# Substitutions in a minibinder against HisH

The target is imidazole glycerol phosphate synthase subunit HisH from Actinomycetes.

Target sequence: MRAMETQSTEANSSTATPAEQGAPTVAGGRRPSVALLDYGSGNIRSAQRAIERAGAEVTVTNDPKTVLNADGLLVPGVGAFASCMTGLRKVQGARLIGERLAGGRPVLGICVGMQILFEHGVEFADGAHGSSEIEGAGEWPGTVRRLDAKILPHMGWNTVDTDPAGSQMFDGLPADERFYFVHSYGVQEWELHTDGRTRAPLVHWAQHEDCRFVAAVENGPLWATQFHPEKSGDAGAHLLRNWVKTL

Starting binder: MSKNTKFLIKSQLYNVLYNIYFKYEEEGIGGSGYTEEIKSIEELKEFLKEVLSEKEYEKIKEKVEERKKEHKDDLDELYELSKDILKLLR

Folding the sequences together gives this model.
């Protein structure tokens, strides 16, 4: 709109709202902008295409100004926790995530992009030196550990235990819907304790063998999934449209 | 400040900022059973007093209690205070 040359006559607002930061868009309506964080964490094409199909304009970038100004930030990730954290640190990704969240600006983490949002990840080093904890971005308490299961990776389609009445992420999806998982590590304990007086994050669980793990979290502007919605067919596309609608 | 208290405050302030940013929808937001949201400076003060010790609250009292109103809209003041508190937690 700037051609619109119109400053609203109601400019009694003392500051521009976040909605005024939306980019001018293609004809027929506003398309939100999504920065897809490029930090060397693996294949991003599927995520890019899926978010574009969900109605957003996607920029693959690690430029801080672009990341901080986008309507949404997508944090992908595959592979090892330590490798993703190394890449994330090189682009100051943990700081950028925290700065967006401190402004109420949406962030979606996928797979290892969810895992690095936790305090720590444990990579087991077989040998006399044992495993060590690696610091994550630390938005939620908890530790990413190898799943306590016989068959790893957990790979394939599986359901997620959700509370559909309270979830924006799963709004409009059947309770028995399936999503695509591929991971050997996950969060098996949710460590943020609430006393019932405050709104808790929505934590959605999945099961592989006798192992339960966090499959998704909704915490205000911060959403994350262990599964890959970009690889989950119509159900994943629906979930991503739900996210893009919050932008 | 204990680790759990820090994450609890952070998580709640993310909710506050998210609700201000998306002015339209409260009925689709959050879990059923916890529908009370922090929507004012006074509610934020009450929350902080409940989760912080007196010593911890004294450290932020100047930013919370003695803060001069700098914006016309109470939601803008809540937004800026929430951001300031989140910066202290980083």
């Amino acid at each position: 709109m700037r051609a619109m040359e119109t400053q609203s006559t109601e400019a009694n607002s003392s500051t521009a709202t976040p909605a005024e930061q939306g980019a001018p868009t293609v004809a027929g309506g506003r398309r939100p902008s999504v920065a897809l964080l490029d930090y060397g964490s693996g294949n991003i094409r599927s995520a890019q295409r899926a978010i574009e199909r969900a109605g957003a304009e996607v920029t693959v970038t690690n430029d801080p100004k672009t990341v901080l100004n986008a309507d949404g930030l997508l944090v992908p990730g595959v592979g090892a926790f330590a490798s993703c954290m190394t890449g994330l640190r090189k682009v100051q990704g943990a700081r950028l995530i925290g700065e967006r969240l401190a402004g109420g600006r949406p962030v979606l983490g996928i797979c290892v992009g969810m895992q690095i949002l936790f305090e720590h990840g444990v990579e087991f080093a077989d040998g006399a030196h044992g495993s060590s904890e690696i610091e994550g971005a630390g938005e939620w308490p908890g530790t990413v550990r190898r799943l306590d299961a016989k068959i790893l990776p957990h790979m394939g389609w599986n359901t997620v235990d959700t509370d559909p009445a309270g979830s924006q992420m799963f709004d409009g999806l059947p309770a028995d819907e399936r999503f695509y998982f591929v991971h050997s590590y996950g969060v098996q304990e949710w460590e943020l304790h609430t006393d019932g007086r405050t709104r808790a994050p929505l934590v959605h669980w999945a099961q592989h063998e006798d192992c339960r793990f966090v499959a998704a979290v909704e915490n205000g502007p911060l959403w994350a999934t262990q599964f890959h919605p970009e690889k989950s067919g119509d159900a994943g596309a629906h979930l991503l449209r739900n996210w893009v609608k919050t932008l | 400040m204990s680790k759990n208290t820090k994450f609890l405050i952070k998580s709640q302030l993310y909710n506050v900022l998210y609700n201000i940013y998306f002015k339209y929808e409260e009925e689709g937001i959050g879990g059923s059973g916890y529908t009370e949201e922090i929507k004012s400076i006074e509610e934020l003060k009450e929350f902080l007093k409940e989760v912080l010790s007196e010593k911890e609250y004294e450290k932020i009292k100047e930013k919370v209690e003695e803060r001069k109103k700098e914006h016309k809209d109470d939601l803008d003041e809540l937004y800026e205070l929430s951001k300031d508190i989140l910066k202290l937690l980083r």

All structures and binding outcomes described here come from computation, not from experiment.

## Helix 1 and the contact with target Ala102

Y21R binds more strongly than the starting design in the prediction, and this mutant becomes the parent. On binder helix 1, Tyr21 lies against target Arg105 and hydrogen-bonds to it. Arg21 only grazes target Gly104, Pro106, Thr246 and Leu247, while binder Phe22 loses its packing against target Pro106 and Leu247. These sparser contacts do not explain the gain.

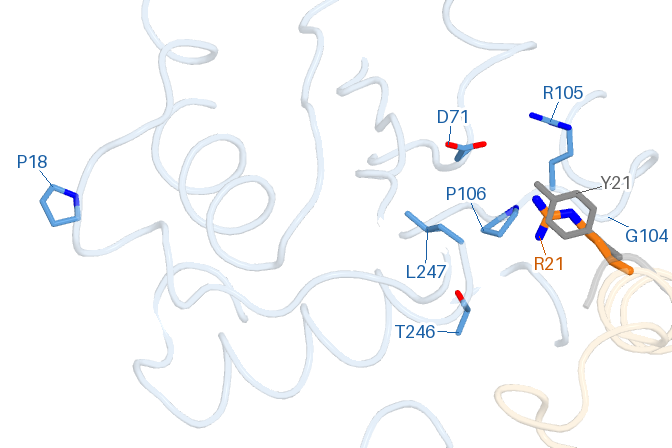
Y21R, with the old side chain gray, the new one orange and target residues, including Arg105, Pro106, Thr246 and Leu247, blue. In every panel, a dashed line is a polar contact in that particular model; some don't hold up in repeat predictions, and the text doesn't count them.

The binder bearing Q12R+L17Y is predicted to engage the target far less tightly than the parent, which is retained. On helix 1, Gln12 rests on target Thr198 and hydrogen-bonds to the Arg199 backbone, while Leu17 covers target Ala102 and Gly104. The mutant cannot be placed reliably. Charge repulsion near target Arg197 and Arg199, or crowding by the tyrosine ring, may be responsible.

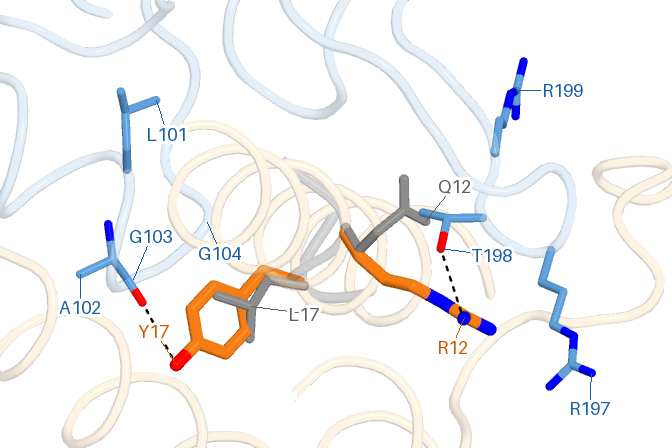
Q12R+L17Y, with target Leu101 to Gly104 and Arg197 to Arg199.

Relative to the parent, N15Q+E25K gives a better predicted binder, and both substitutions are carried forward. Binder Asn15 hydrogen-bonds to the backbone of target Arg199 and Gly220, whereas Gln15 packs against Arg199. In a binder loop, Glu25 has no stable partner, but Lys25 hydrogen-bonds to the backbone of target Leu247. The binder shifts, and its Glu37 loses a salt bridge to target Arg199. Lysine may suit the target's C-terminus better than glutamate, although neither substitution is tested alone.

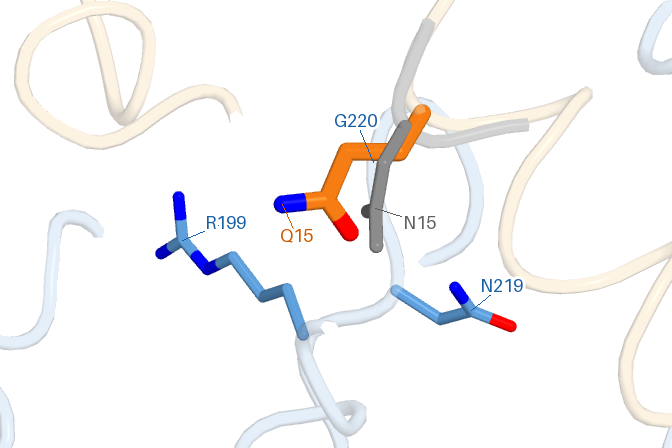
N15Q beside target Arg199, Asn219 and Gly220.

The main point about E27N+L86Y is that it greatly weakens the modelled interaction, so it is dropped. Binder Asn27 brushes target Ala23, where Glu27 has no lasting contact. On helix 4, Tyr86 keeps the contact of Leu86 with target Ala102, adds packing against Gly98, and hydrogen-bonds to the Gly98 backbone and Glu139. The added contacts leave the loss unexplained.

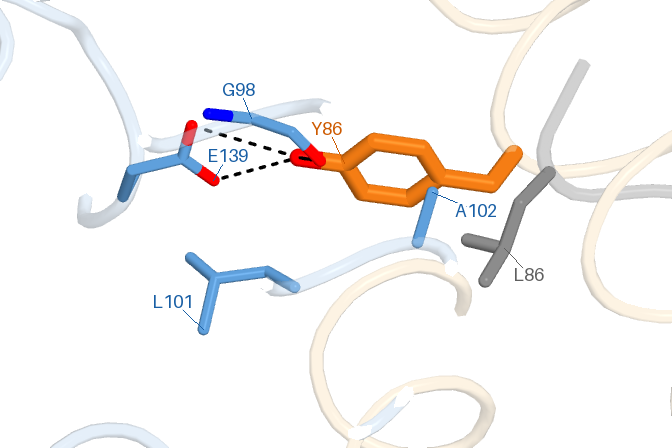
L86Y among target Gly98, Leu101, Ala102 and Glu139.

For L17M, the computed binding outlook is likely neutral, and the parent stays. Binder Leu17 touches target Ala102, whereas Met17 also reaches Gly103, and binder Glu37 regains its salt bridge to target Arg199. This patch appears to accept either flexible, nonpolar side chain.

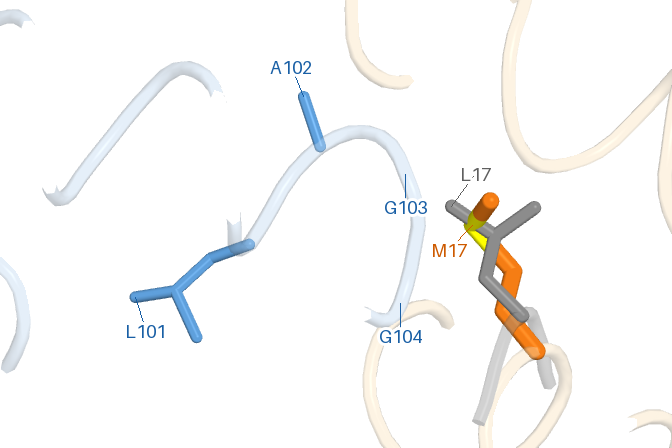
L17M against target Leu101 to Gly104.

L8D+L17K, compared with the parent, is far weaker in predicted binding and is discarded. On helix 1, Leu8 skims target Leu192, His193, Thr194 and Thr198, and Leu17 meets target Ala102. No dependable pose emerges for the mutant. Partly burying a charge is plausibly costly at either site, but the effects cannot be separated.

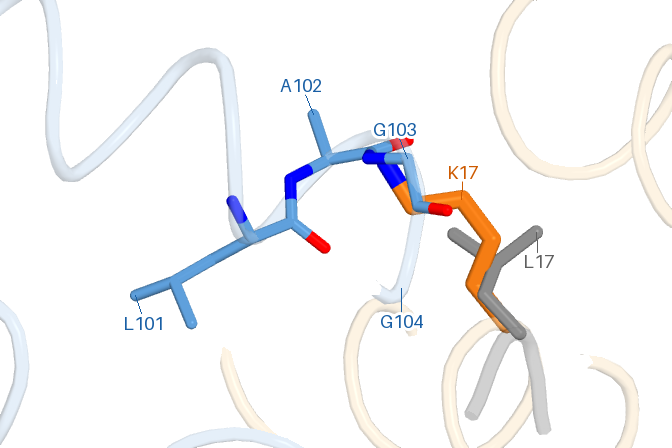
L17K overlaid on the parent's pose, near target Leu101 to Gly104.

The R21Y+L86F mutant is expected to hold the target less tightly than the parent and is not kept. In the current parent, binder Arg21 lies on target Pro106 and hydrogen-bonds to the Thr246 backbone, despite the like charge of nearby Arg105. Tyr21 contacts target Arg105 and Pro106 but lacks that bond. Binder Phe86, like Leu86, meets target Ala102, and binder Tyr79 gains contact with target Gly103. The missing bond may matter, though Phe86 could also contribute.

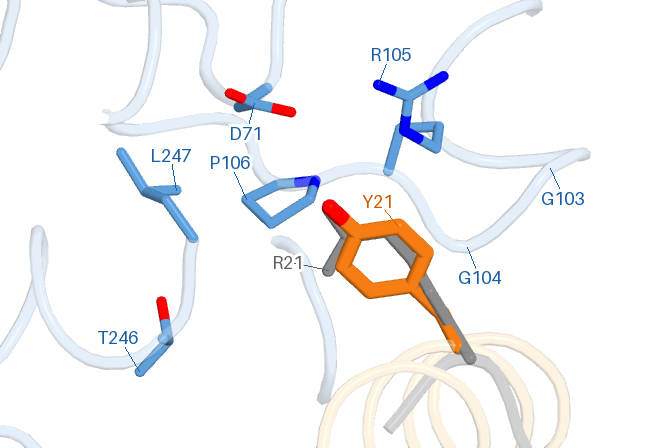
R21Y near target Arg105, Pro106, Thr246 and Leu247.

## Target loops around Arg197, Glu139 and Asn219

Relative to the parent, F47G+E50T makes a poorer predicted binder and is set aside. On binder helix 2, Phe47 covers target Thr198 and Glu50 forms a salt bridge with target Arg197. Gly47 makes no stable contact, and Thr50 scarcely reaches Arg197. As the pose shifts, binder Gln12 moves its hydrogen bond from the target Arg199 backbone to Thr198, and binder Gln15 and Tyr79 pick up target Gly220 and Gly103, respectively. These gains apparently fail to compensate, and glycine may also destabilize the helix.

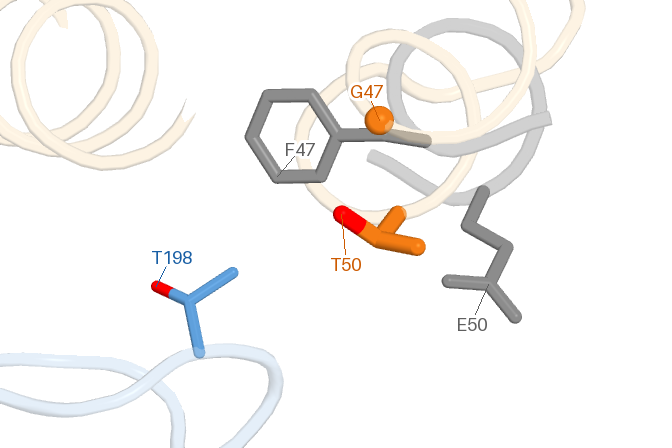
F47G+E50T near target Thr198, with the parent superposed on the new pose.

The effect of K10Y is a severe weakening of the predicted interaction, so Lys10 remains. This helix 1 lysine hydrogen-bonds to the backbone of target Gly138 and forms a salt bridge with Glu139. With tyrosine, the binder has no reliable placement. A rigid, neutral ring probably substitutes poorly for a flexible cation beside this acidic loop.

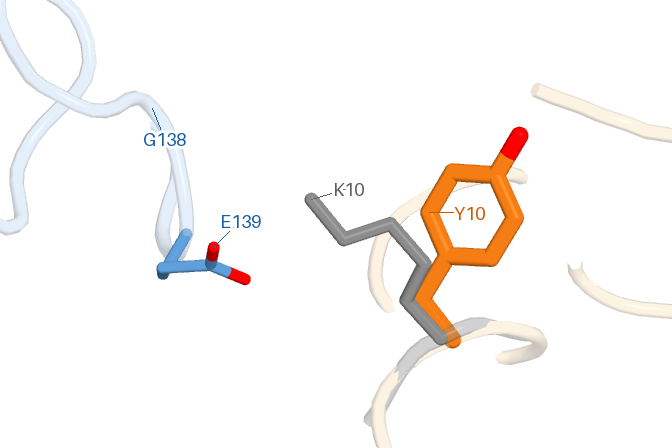
K10Y overlaid on the parent's pose, beside target Gly138 and Glu139.

E27A has a likely neutral outlook for predicted binding and is not adopted. Neither Glu27 nor Ala27 in the binder loop contacts the target consistently. The pose shifts and binder Lys25 loses its hydrogen bond to target Leu247, suggesting that this bond is dispensable.

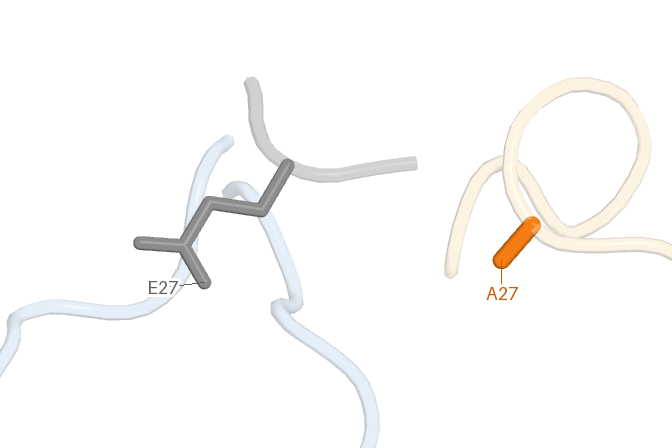
E27A, with the parent superposed on the new pose and no target residue close enough to draw.

L8I+E27A and the parent are about equivalent in modelled binding, so the parent stands. Binder Ile8, like Leu8, lightly touches target Leu192, His193 and Thr194, though it misses Thr198, and binder position 27 still has no partner. Such a loose contact seems to tolerate a change in branching.

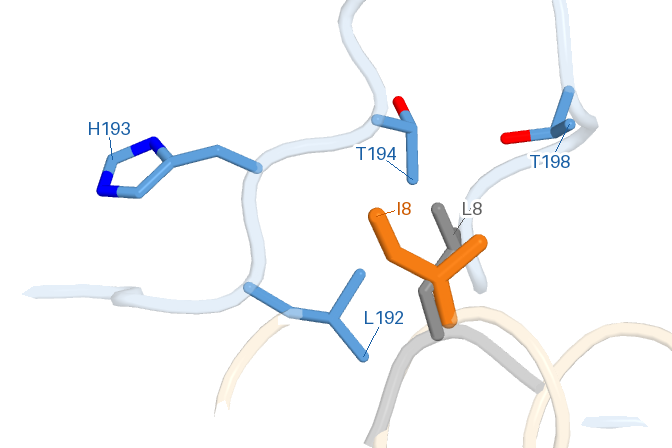
L8I near target Leu192, His193, Thr194 and Thr198.

The binder bearing K10R+G31N is predicted to engage the target about as tightly as the parent and does not replace it. Binder Arg10 keeps the hydrogen bond to the target Gly138 backbone but not the Glu139 salt bridge. In the binder loop, Asn31 loses the faint contact of Gly31 with target Gln168. A flexible, positive hydrogen-bond donor at position 10 may thus matter more than the salt bridge itself.

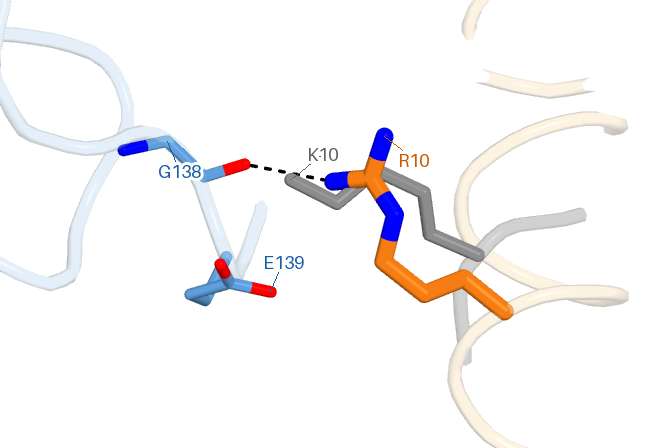
K10R beside target Gly138 and Glu139.

Relative to the parent, S11E+K25H yields a far poorer predicted binder and is rejected. Ser11, on helix 1, hydrogen-bonds to target Asn219 through both backbone and side chain, and binder Lys25 bonds to the target Leu247 backbone. The mutant's pose is uncertain. Because E27A loses the Lys25 bond without penalty, the likelier cause is Glu11, which would put bulk and negative charge near target Glu139.

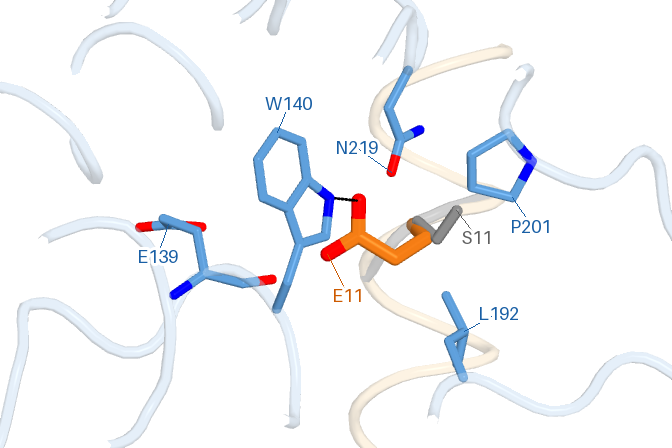
S11E among target Glu139, Trp140, Leu192, Pro201 and Asn219.

## The target surface around Pro221 and Thr246

The main point about Y18W+R90K is that it strengthens the computed interaction, and this mutant becomes the parent. On helix 1, Tyr18 lies against target Gly220 and Pro221. Trp18 keeps these contacts, extends to target Pro106, Trp223 and Thr246, and hydrogen-bonds to Gln168. At the binder's end, Arg90 grazes target Glu99 and Lys90 grazes target Ala102.

Elsewhere, binder Gln15 gains a hydrogen bond to target Gly220, binder Lys83 meets target Gly103, and binder Leu17 moves from target Ala102 to Gly104. Binder Asn4 and Lys25 lose their bonds to the target backbone. The broader indole ring is the probable source of the gain, although it is not tested alone.

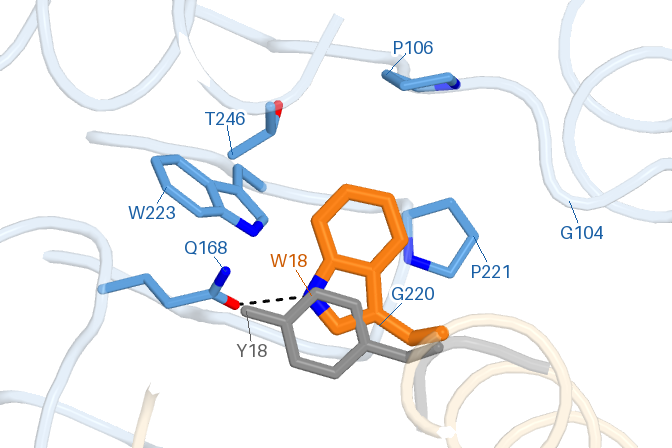
Y18W near target Pro106, Gln168, Pro221 and Trp223, with the previous parent superposed on the new pose.

For L17M+F22K, the predicted binding outlook is strongly negative, and the parent is kept. Binder Met17 touches target Gly103 instead of Gly104. On helix 1, Phe22 rests on target Thr246, whereas Lys22 only brushes target Gln168. Binder Trp18, Ile29 and Lys83 lose their packing against target Trp223, Gln168 and Gly103, respectively, though the Lys25 bond returns. Since L17M is neutral in an earlier parent, F22K is the likelier cause.

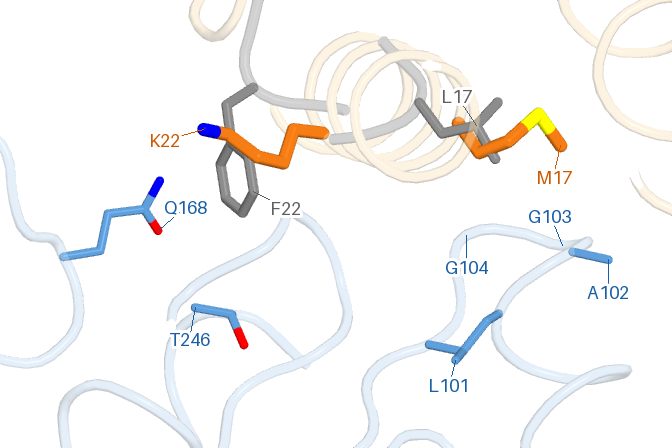
L17M+F22K with target Leu101 to Gly104, Gln168 and Thr246.

## The complete interface

The best design carries N15Q+Y18W+Y21R+E25K+R90K and is predicted to bind far better than the start, with a confidently modelled interface.

Final binder: MSKNTKFLIKSQLYQVLWNIRFKYKEEGIGGSGYTEEIKSIEELKEFLKEVLSEKEYEKIKEKVEERKKEHKDDLDELYELSKDILKLLK

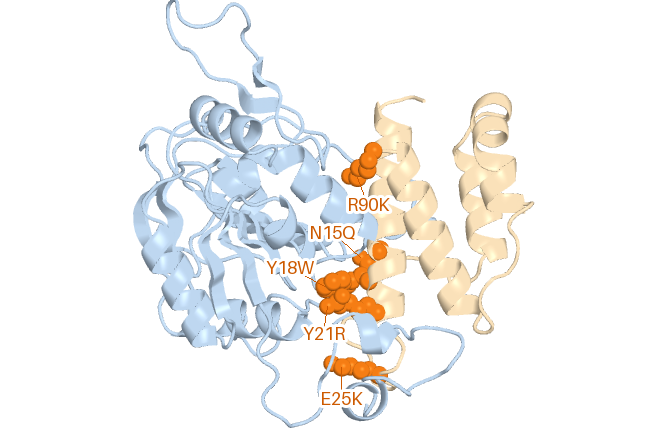
The final complex, with the target pale blue, the binder pale orange and side chains that differ from the start as orange spheres.

The predictions favor an interface carried by binder helix 1. Aromatic side chains cover the target's prolines: Phe7 on Pro141 and Tyr14 on Pro221, both unvaried, and Trp18 across Pro106 and Pro221. The polar positions favor lysine or arginine at 10 facing target Gly138, a small serine at 11 facing target Asn219, and Gln12, Gln15 and Arg21 bonding to the target backbone. Aliphatic residues suit binder positions 8, 17 and 86, while Phe22, Phe47 and Glu50 are best kept against target Thr246, Thr198 and Arg197, respectively.

The predictions disfavor tyrosine at binder position 10. On the less certain evidence of paired substitutions, they also disfavor charge at 8, 11, 12, 17 or 22, aromatic rings at 17 or 86, and shortening the side chains at 47 and 50.